# Nanobody replacements against a RecA/RadA recombinase

The target is a protein from Enterobacterales annotated as a RecA/RadA recombinase, possibly a single domain of it.

Target sequence: MAKNFVQDGNTIAITATTDITSGSPVIVGDLVAVAITDIASGRTGDGFVSGVFQLPKLAADVIPAGKKVFIKDDVVQLVATDAVAAGYAWEAAAKDVTVIAVKLNG

Starting nanobody (VHH) sequence: EVQLVESGGGLVQPGGSLTLSCAASGFISSFLYVAWYRQAPGKKRELVAGIYRRGTLHYMDSVKGRFTISRDNAKNSVYLQMNSLRAEDTAVYYCAALDSVSGISEYWGQGTLVTVSS

Here is the predicted structure of the unmutated complex.
């Protein structure tokens, strides 16, 4: 066991600047987290940074399973511009479907 | 528990206008996505227009330039302004919301009928 081990890296601390509801996507630097609990503004809670989560998706995007996806403005999309890499599509999502399962951060 | 109530449907002539309203019992600003769907008799339900929590808008191609979705957080409501109505817009219109409170959940209203007929 490496003496520099800290943790498994499945969760990250989130300090809320606005009220955050459980299950919401939250950007922490270059990571996408999913809030585990409600987090009141000014408080610190935890978010998952691994696992598979249903997230809102741009309706116009057609996303095949396994595709690299990004989040902008709390919404999963195909285009990387001004967005944060969210991970990979865990399922295909057709045009006009508004949710998609995403494997967070790889 | 979220409840969505649609209103504003009715009978209108081609070329006319209607405004649909969707009132929510929860905070509308907490929904990740709020949208209008419609279903004509014998057809599949289709996404008409949507608004994401941070303001991104989506419209189906056939309604672009004619319909406008908007949100009023103070009134806890989402609106669909429908202009230049056509017979093919005749359908039951449903409001639906994607809520993150218990994970990703969908909530649906009871629907409001829009009939466009000369």
């Amino acid at each position: 066991m490496a003496k520099n081990f800290v943790q498994d890296g499945n969760t990250i601390a989130i300090t809320a600047t606005t009220d955050i509801t459980s299950g919401s996507p939250v950007i922490v630097g270059d990571l996408v987290a999913v809030a585990i609990t409600d987090i009141a503004s000014g408080r610190t809670g935890d978010g998952f940074v691994s696992g598979v989560f249903q997230l809102p998706k741009l309706a116009a995007d057609v996303i095949p399973a396994g595709k690299k996806v990004f989040i902008k403005d709390d919404v999963v999309q195909l285009v990387a511009t001004d967005a944060v890499a969210a991970g990979y599509a865990w399922e295909a999502a057709a045009k006009d479907v508004t949710v998609i399962a995403v494997k967070l951060n790889g | 528990e979220v409840q969505l109530v649609e209103s504003g449907g009715g009978l209108v002539q081609p070329g006319g206008s209607l405004t649909l309203s969707c009132a929510a019992s929860g905070f509308i600003s907490s929904f990740l996505y709020v949208a209008w769907y419609r279903q004509a008799p014998g057809k599949k339900r289709e996404l008409v227009a949507g608004i994401y929590r941070r303001g991104t808008l989506h419209y189906m191609d056939s309604v672009k330039g004619r319909f406008t979705i908007s949100r009023d957080n103070a009134k806890n409501s989402v609106y669909l302004q429908m202009n230049s109505l056509r017979a093919e817009d005749t359908a039951v219109y449903y409001c639906a919301a994607l809520d993150s409170v218990s994970g990703i959940s969908e909530y649906w209203g009871q629907g409001t009928l829009v009939t466009v007929s000369s």

Numbering runs sequentially along each chain and follows no antibody scheme. The target's site spans strands and loops, chiefly T21 to S24, Q54 to A60, D73 to V75 and K95 to V99. Every gain, loss or unchanged result below is a computed estimate, as is every structure, and none is a measurement. Each design applies replacements to the template, meaning the best binder so far.

## Design 1: Y52W and R53S

Carrying Y52W and R53S in CDR2, the nanobody is predicted to be a far weaker binder than the template. In the template, Y52 hydrogen-bonds to the backbone of target K57 and A59 and rests against K57, L58 and V75, while binder R53 forms a salt bridge with target D74. The variant cannot be placed reliably, and either replacement could be responsible.

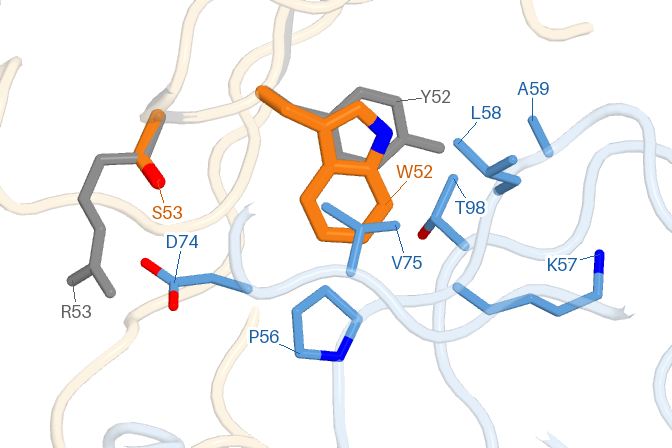
Y52W and R53S are laid onto the template's pose near target K57, A59 and D74, with old side chains gray, new ones orange and target residues blue. These views use one predicted model apiece and draw its polar contacts as dashes; the text follows the consensus of the predictions, so the two can differ.

## Design 2: S30R and V101G

The binder bearing S30R in CDR1 and V101G in CDR3 is expected to stick to the target better than the template. Neither old residue has a steady contact, and the new ones only graze the target, R30 at T21 and G101 at S22, which explains little. Both replacements enter the template.

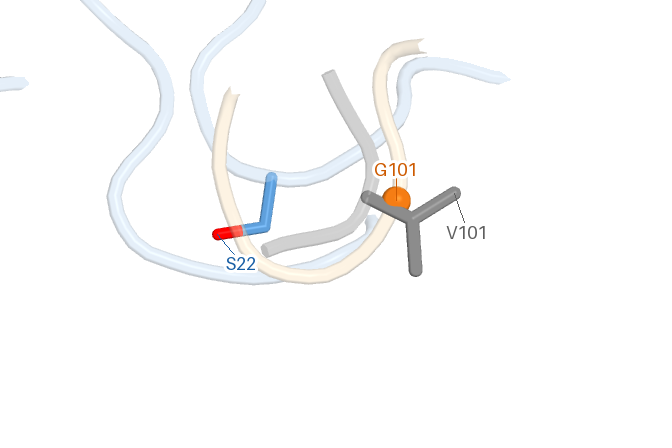
V101G is shown beside target S22.

## Design 3: S100H and S102K

Under S100H and S102K in CDR3, modelled binding is about the same. H100 keeps the serine's hydrogen bond to target T21, adds one to S24 and lies against T21 and G23. K102 gives up a faint touch on target S22, and binder I104 gains contact with target L55. The extra contacts bring no clear benefit, so the template stays.

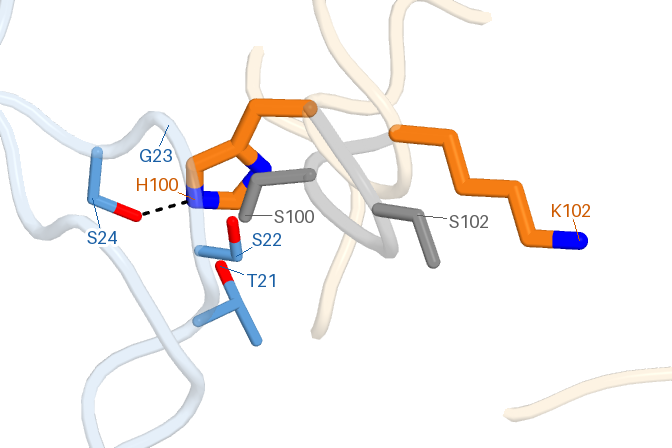
S100H and S102K are shown with target T21 to S24.

## Design 4: Y33L

If Y33L is applied in CDR1, binding is predicted to go up sharply. Both tyrosine and leucine sit against target T98. Elsewhere, binder R54 moves its salt bridge from target D74 to D73, and binder S100 gains contact with target G23. The smaller leucine may let the neighbouring loops seat better, though the contacts do not explain so large a gain. L33 joins the template.

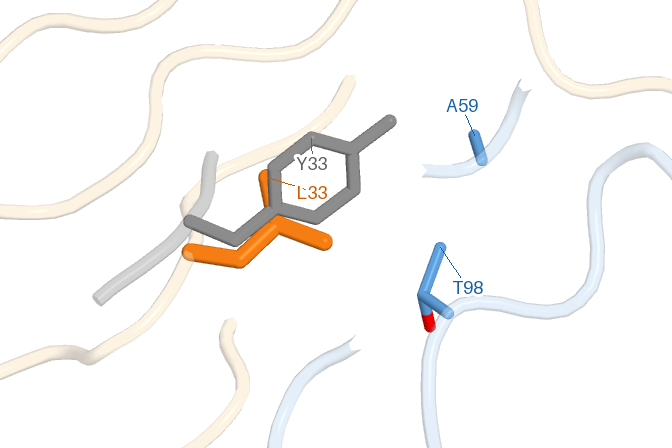
Y33L is shown with target A59 and T98.

## Design 5: Y52G and T56Q

With Y52G and T56Q in CDR2, the nanobody is expected to be a much weaker binder than the template. No dependable pose emerges. Glycine removes the whole ring and hydroxyl of Y52, whereas T56 only skims target L58 and D73. Losing the tyrosine is the likelier cause, although this pair does not isolate it.

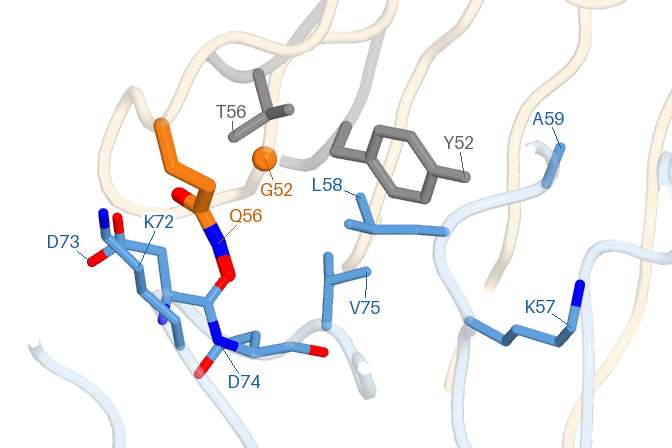
Y52G and T56Q are shown with target K57 to A59 and K72 to V75.

## Design 6: Y52W

The binder bearing Y52W alone is predicted to hold the target far less well than the template. Tryptophan lies against target A59 and V75, but loses the hydrogen bonds to the K57 and A59 backbone and the packing against K57 and L58. An aromatic ring is apparently not enough: this spot seems to need tyrosine's shape and hydroxyl.

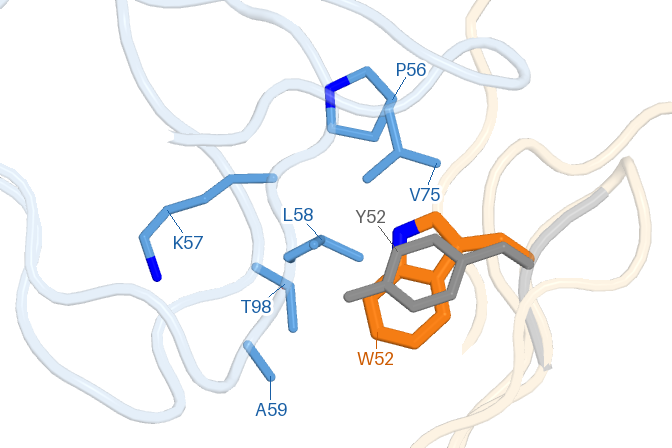
Y52W is shown with target P56 to A59, V75 and T98.

## Design 7: R53S and I104N

Under R53S in CDR2 and I104N in CDR3, computed binding is worse. Serine loses the arginine's salt bridge to target D74 and hydrogen bond to S24. N104 trades packing against target Q54 and V99 for hydrogen bonds to Q54. Binder R54 also stops packing against target D74, and binder S100 loses its bond to target T21. The new polar contacts seem not to cover these losses.

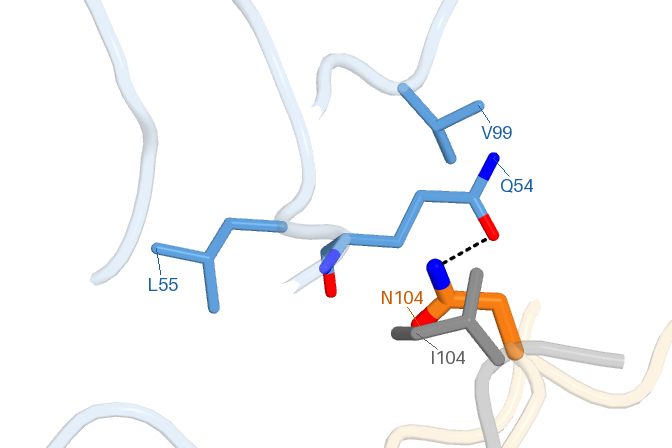
I104N is shown with target Q54, L55 and V99.

## Design 8: R30S and I104Y

If R30S in CDR1 and I104Y in CDR3 are applied, binding is expected to fall. Y104 hydrogen-bonds to the backbone of target G23 and lies along Q54, L55 and P56, but leaves V99. Target T21 loses both its contact with binder R30 and its hydrogen bond from binder S100. The bulkier ring may disturb how CDR3 sits, though its effect is not isolated.

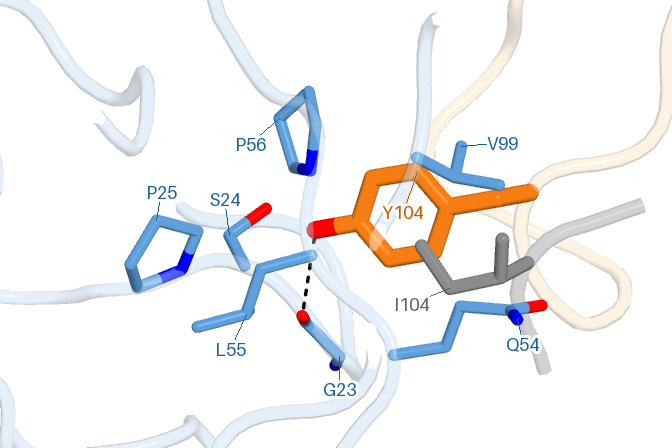
I104Y is shown with target G23, Q54 to P56 and V99.

## Design 9: Y52V and G101Q

Carrying Y52V in CDR2 and G101Q in CDR3, the design is modelled as a far weaker binder than the template. Its position on the target is uncertain. Valine is short and has no hydroxyl to reach the backbone of target K57 and A59, which plausibly matters more than altering the light touch of binder G101 on target S22.

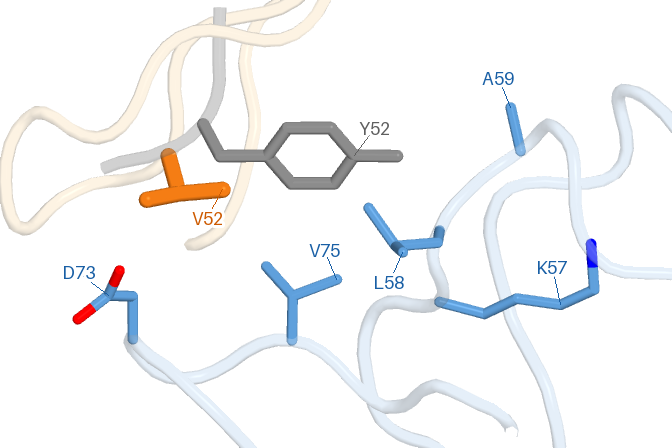
Y52V is shown with target K57 to A59, D73 and V75.

## Design 10: Y52V and H58K

The binder bearing Y52V and H58K in CDR2 is predicted to stick far worse than the template. Again there is no trustworthy pose. Besides the tyrosine, it loses the histidine ring that rests on target A59. Sharing Y52V with design 9 points to that replacement, without clearing the lysine.

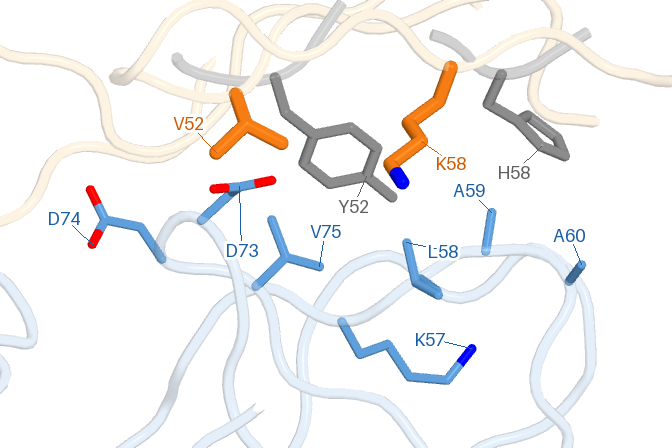
Y52V and H58K are shown with target K57 to A60 and D73 to V75.

## Design 11: Y52D and R53W

Under Y52D and R53W, predicted binding is far worse, and no reliable pose is found. Aspartate puts a negative charge where the tyrosine ring lay, and tryptophan removes the positive partner of target D74. Both look ill suited to a surface with hydrophobic residues beside an acidic loop.

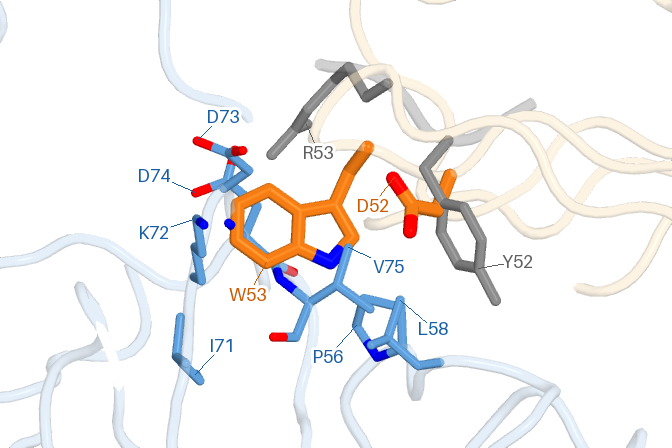
Y52D and R53W are laid onto the template's pose near target L58 and I71 to V75.

## Design 12: R30S and R54K

If R30S in CDR1 and R54K in CDR2 are applied, binding is expected to stay roughly flat. S30 loses the contact with target T21. Like arginine, K54 lies against target D73 and D74, though its salt bridge goes to D74 instead of D73. Either positive side chain seems to serve, and R30 appears dispensable at this stage. The template is unchanged.

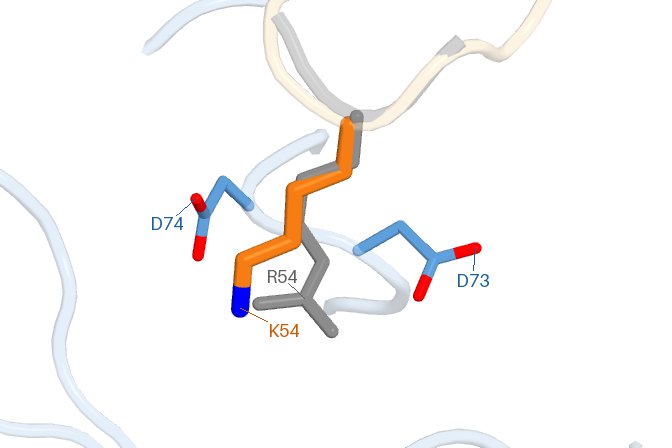
R54K is shown with target D73 and D74.

## Design 13: G101H

Carrying G101H in CDR3, the nanobody is predicted to bind much like the template. Histidine brushes target S22, as glycine does, and also D38, while the salt bridge of binder R54 moves from target D73 to D74. There seems to be room for a side chain here but little reward, and G101 stays.

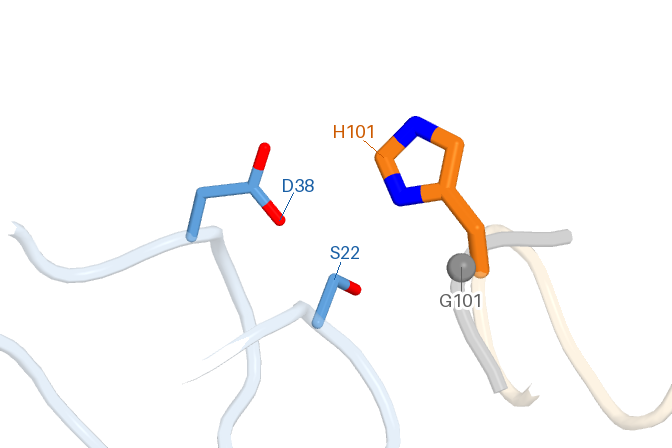
G101H is shown with target S22 and D38.

## Design 14: R53H and H58M

The binder bearing R53H and H58M in CDR2 is expected to stick far less well than the template. H53, shorter and mostly uncharged, loses the salt bridge to target D74 and the hydrogen bond to S24. M58 only grazes target A59. Binder S100 loses its bond to target T21, and binder R54 switches from target D73 to D74. Both replaced positions lose contact, so both may contribute.

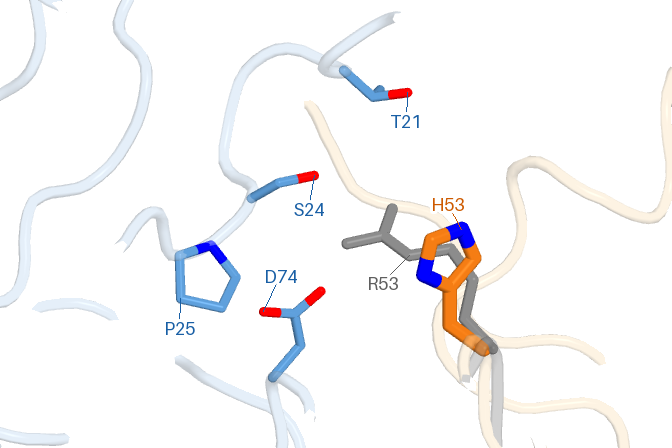
R53H is shown with target T21, S24, P25 and D74.

## Design 15: D99Y and G103P

Under D99Y and G103P in CDR3, modelled binding is better. Neither position holds a steady target contact before or after, but their neighbours shift. Binder S102 gains a hydrogen bond to target S22, binder I104 moves from target V99 to L55, and binder S100 leaves target G23. Proline restricts the backbone, so a better-shaped loop is one possible reason. Both replacements enter the template.

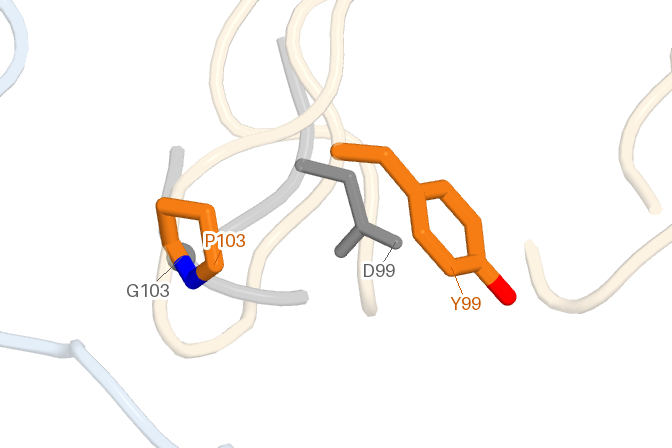
G103P and D99Y are shown, with no target residue near enough to draw.

## Design 16: R30S and H58Y

If R30S in CDR1 and H58Y in CDR2 are applied, binding is predicted to drop. In this template, R30 lies against target T21 and also forms a salt bridge with D38, while serine keeps only a faint touch on T21. Y58 retains packing against target A59 and A60 and adds a hydrogen bond to D96, but binder S102 loses its bond to target S22. The salt bridge may make R30S costlier than in design 12.

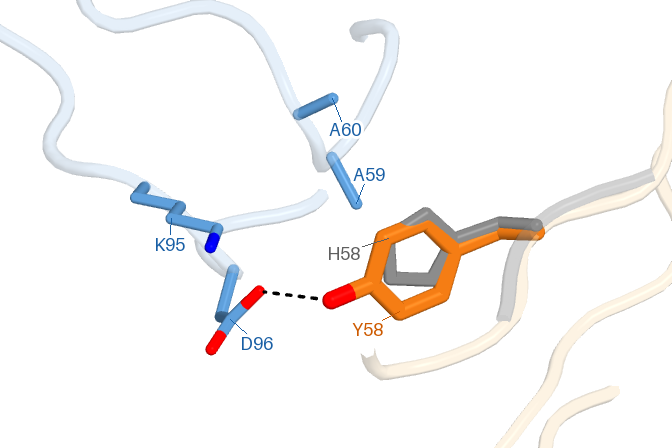
H58Y is shown with target A59, A60, K95 and D96.

## Design 17: T56N and H58L

With T56N and H58L in CDR2, the design is expected to be a weaker binder than the template. L58 keeps contact with target A59 but not A60. N56 still skims target L58 but no longer D73. Leucine may cover the two alanines less well than a flat ring, though the replacements are not separated.

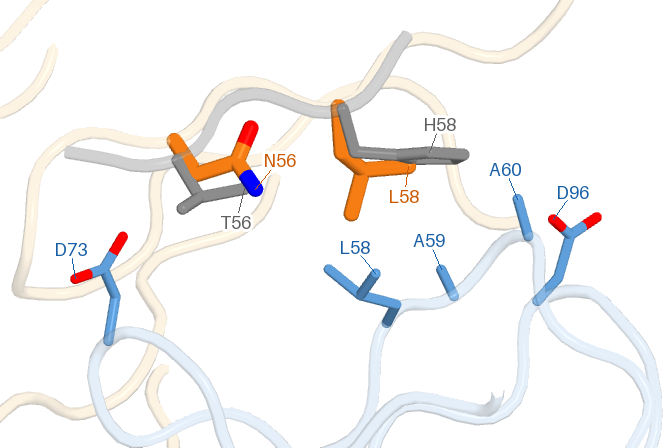
H58L and T56N are shown with target L58 to A60, D73 and D96.

## Design 18: R30I and G101S

The binder bearing R30I in CDR1 and G101S in CDR3 is predicted to stick less well than the template. Isoleucine loses the arginine's contacts with target T21 and D38, and S101 loses the glycine's backbone-to-backbone hydrogen bond with target S22. Binder R53 also loses its bonds to target T21 and S24, and binder L98 leaves target T98. New contacts from binder S100 to target S24 and binder I104 to target V99 apparently fail to compensate.

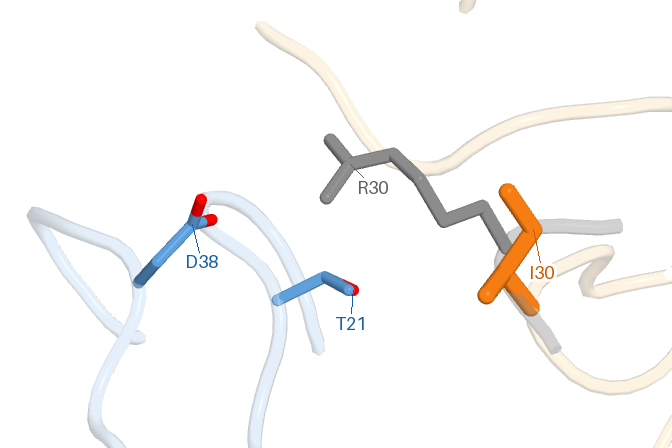
R30I is shown with target T21 and D38.

## Design 19: R54S and H58A

Under R54S and H58A in CDR2, computed binding is worse. S54 still touches target D73 but loses the packing and salt bridge with D74. A58 scarcely reaches target A59 and leaves A60. Shortening these side chains probably costs both charge pairing and surface coverage.

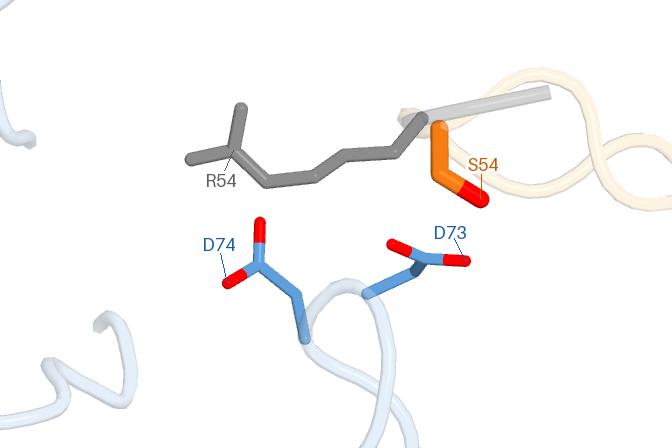
R54S is shown with target D73 and D74.

## The resulting template

Design 15 is the best overall. It carries S30R, Y33L, D99Y, V101G and G103P, has a confidently modelled interface, and is predicted to bind far better than the start.

Final sequence: EVQLVESGGGLVQPGGSLTLSCAASGFISRFLLVAWYRQAPGKKRELVAGIYRRGTLHYMDSVKGRFTISRDNAKNSVYLQMNSLRAEDTAVYYCAALYSGSPISEYWGQGTLVTVSS

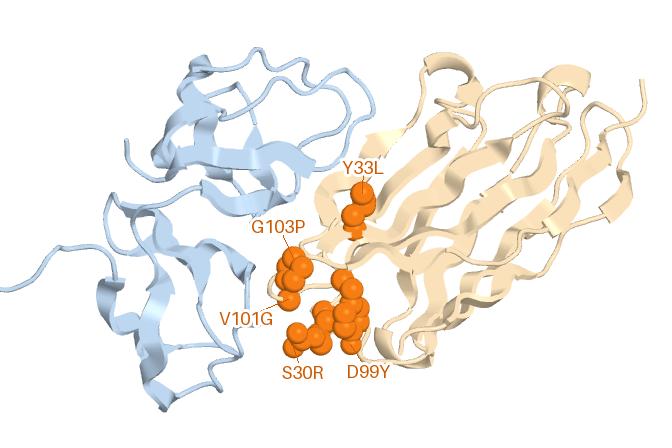
The whole final complex is shown with the target pale blue, the binder pale orange and the side chains that differ from the start as orange spheres.

## What this target wants from a binder

The predictions favor an interface built around CDR2. Tyrosine at binder position 52 packs between target K57, L58 and V75 while bonding to the target backbone, and every design replacing it fares far worse. The acidic D73 and D74 loop of the target favors arginine at binder position 53 and arginine or lysine at 54. Histidine at 58 covers target A59 and A60. The evidence for these last three positions comes only from paired replacements.

In CDR1, the predictions strongly favor leucine over tyrosine at 33, against target T98. Arginine at 30 looks useful where it reaches target D38. In CDR3, they favor Y99 and P103 as a pair, with small residues at 100 to 102 hydrogen-bonding to target T21 and S22. Hydrophobic binder L98 meets target T98 and V99, and binder I104 meets target L55. Binder L32 and L47 rest on target P56 and D96 respectively, but like L98 they are untested.

The predictions argue against replacing Y52, removing positive charge from CDR2 or giving up packing at 58. They also caution against judging a replacement by its new hydrogen bonds, since the designs whose new side chains add them at 58, 100 or 104 do no better than their templates.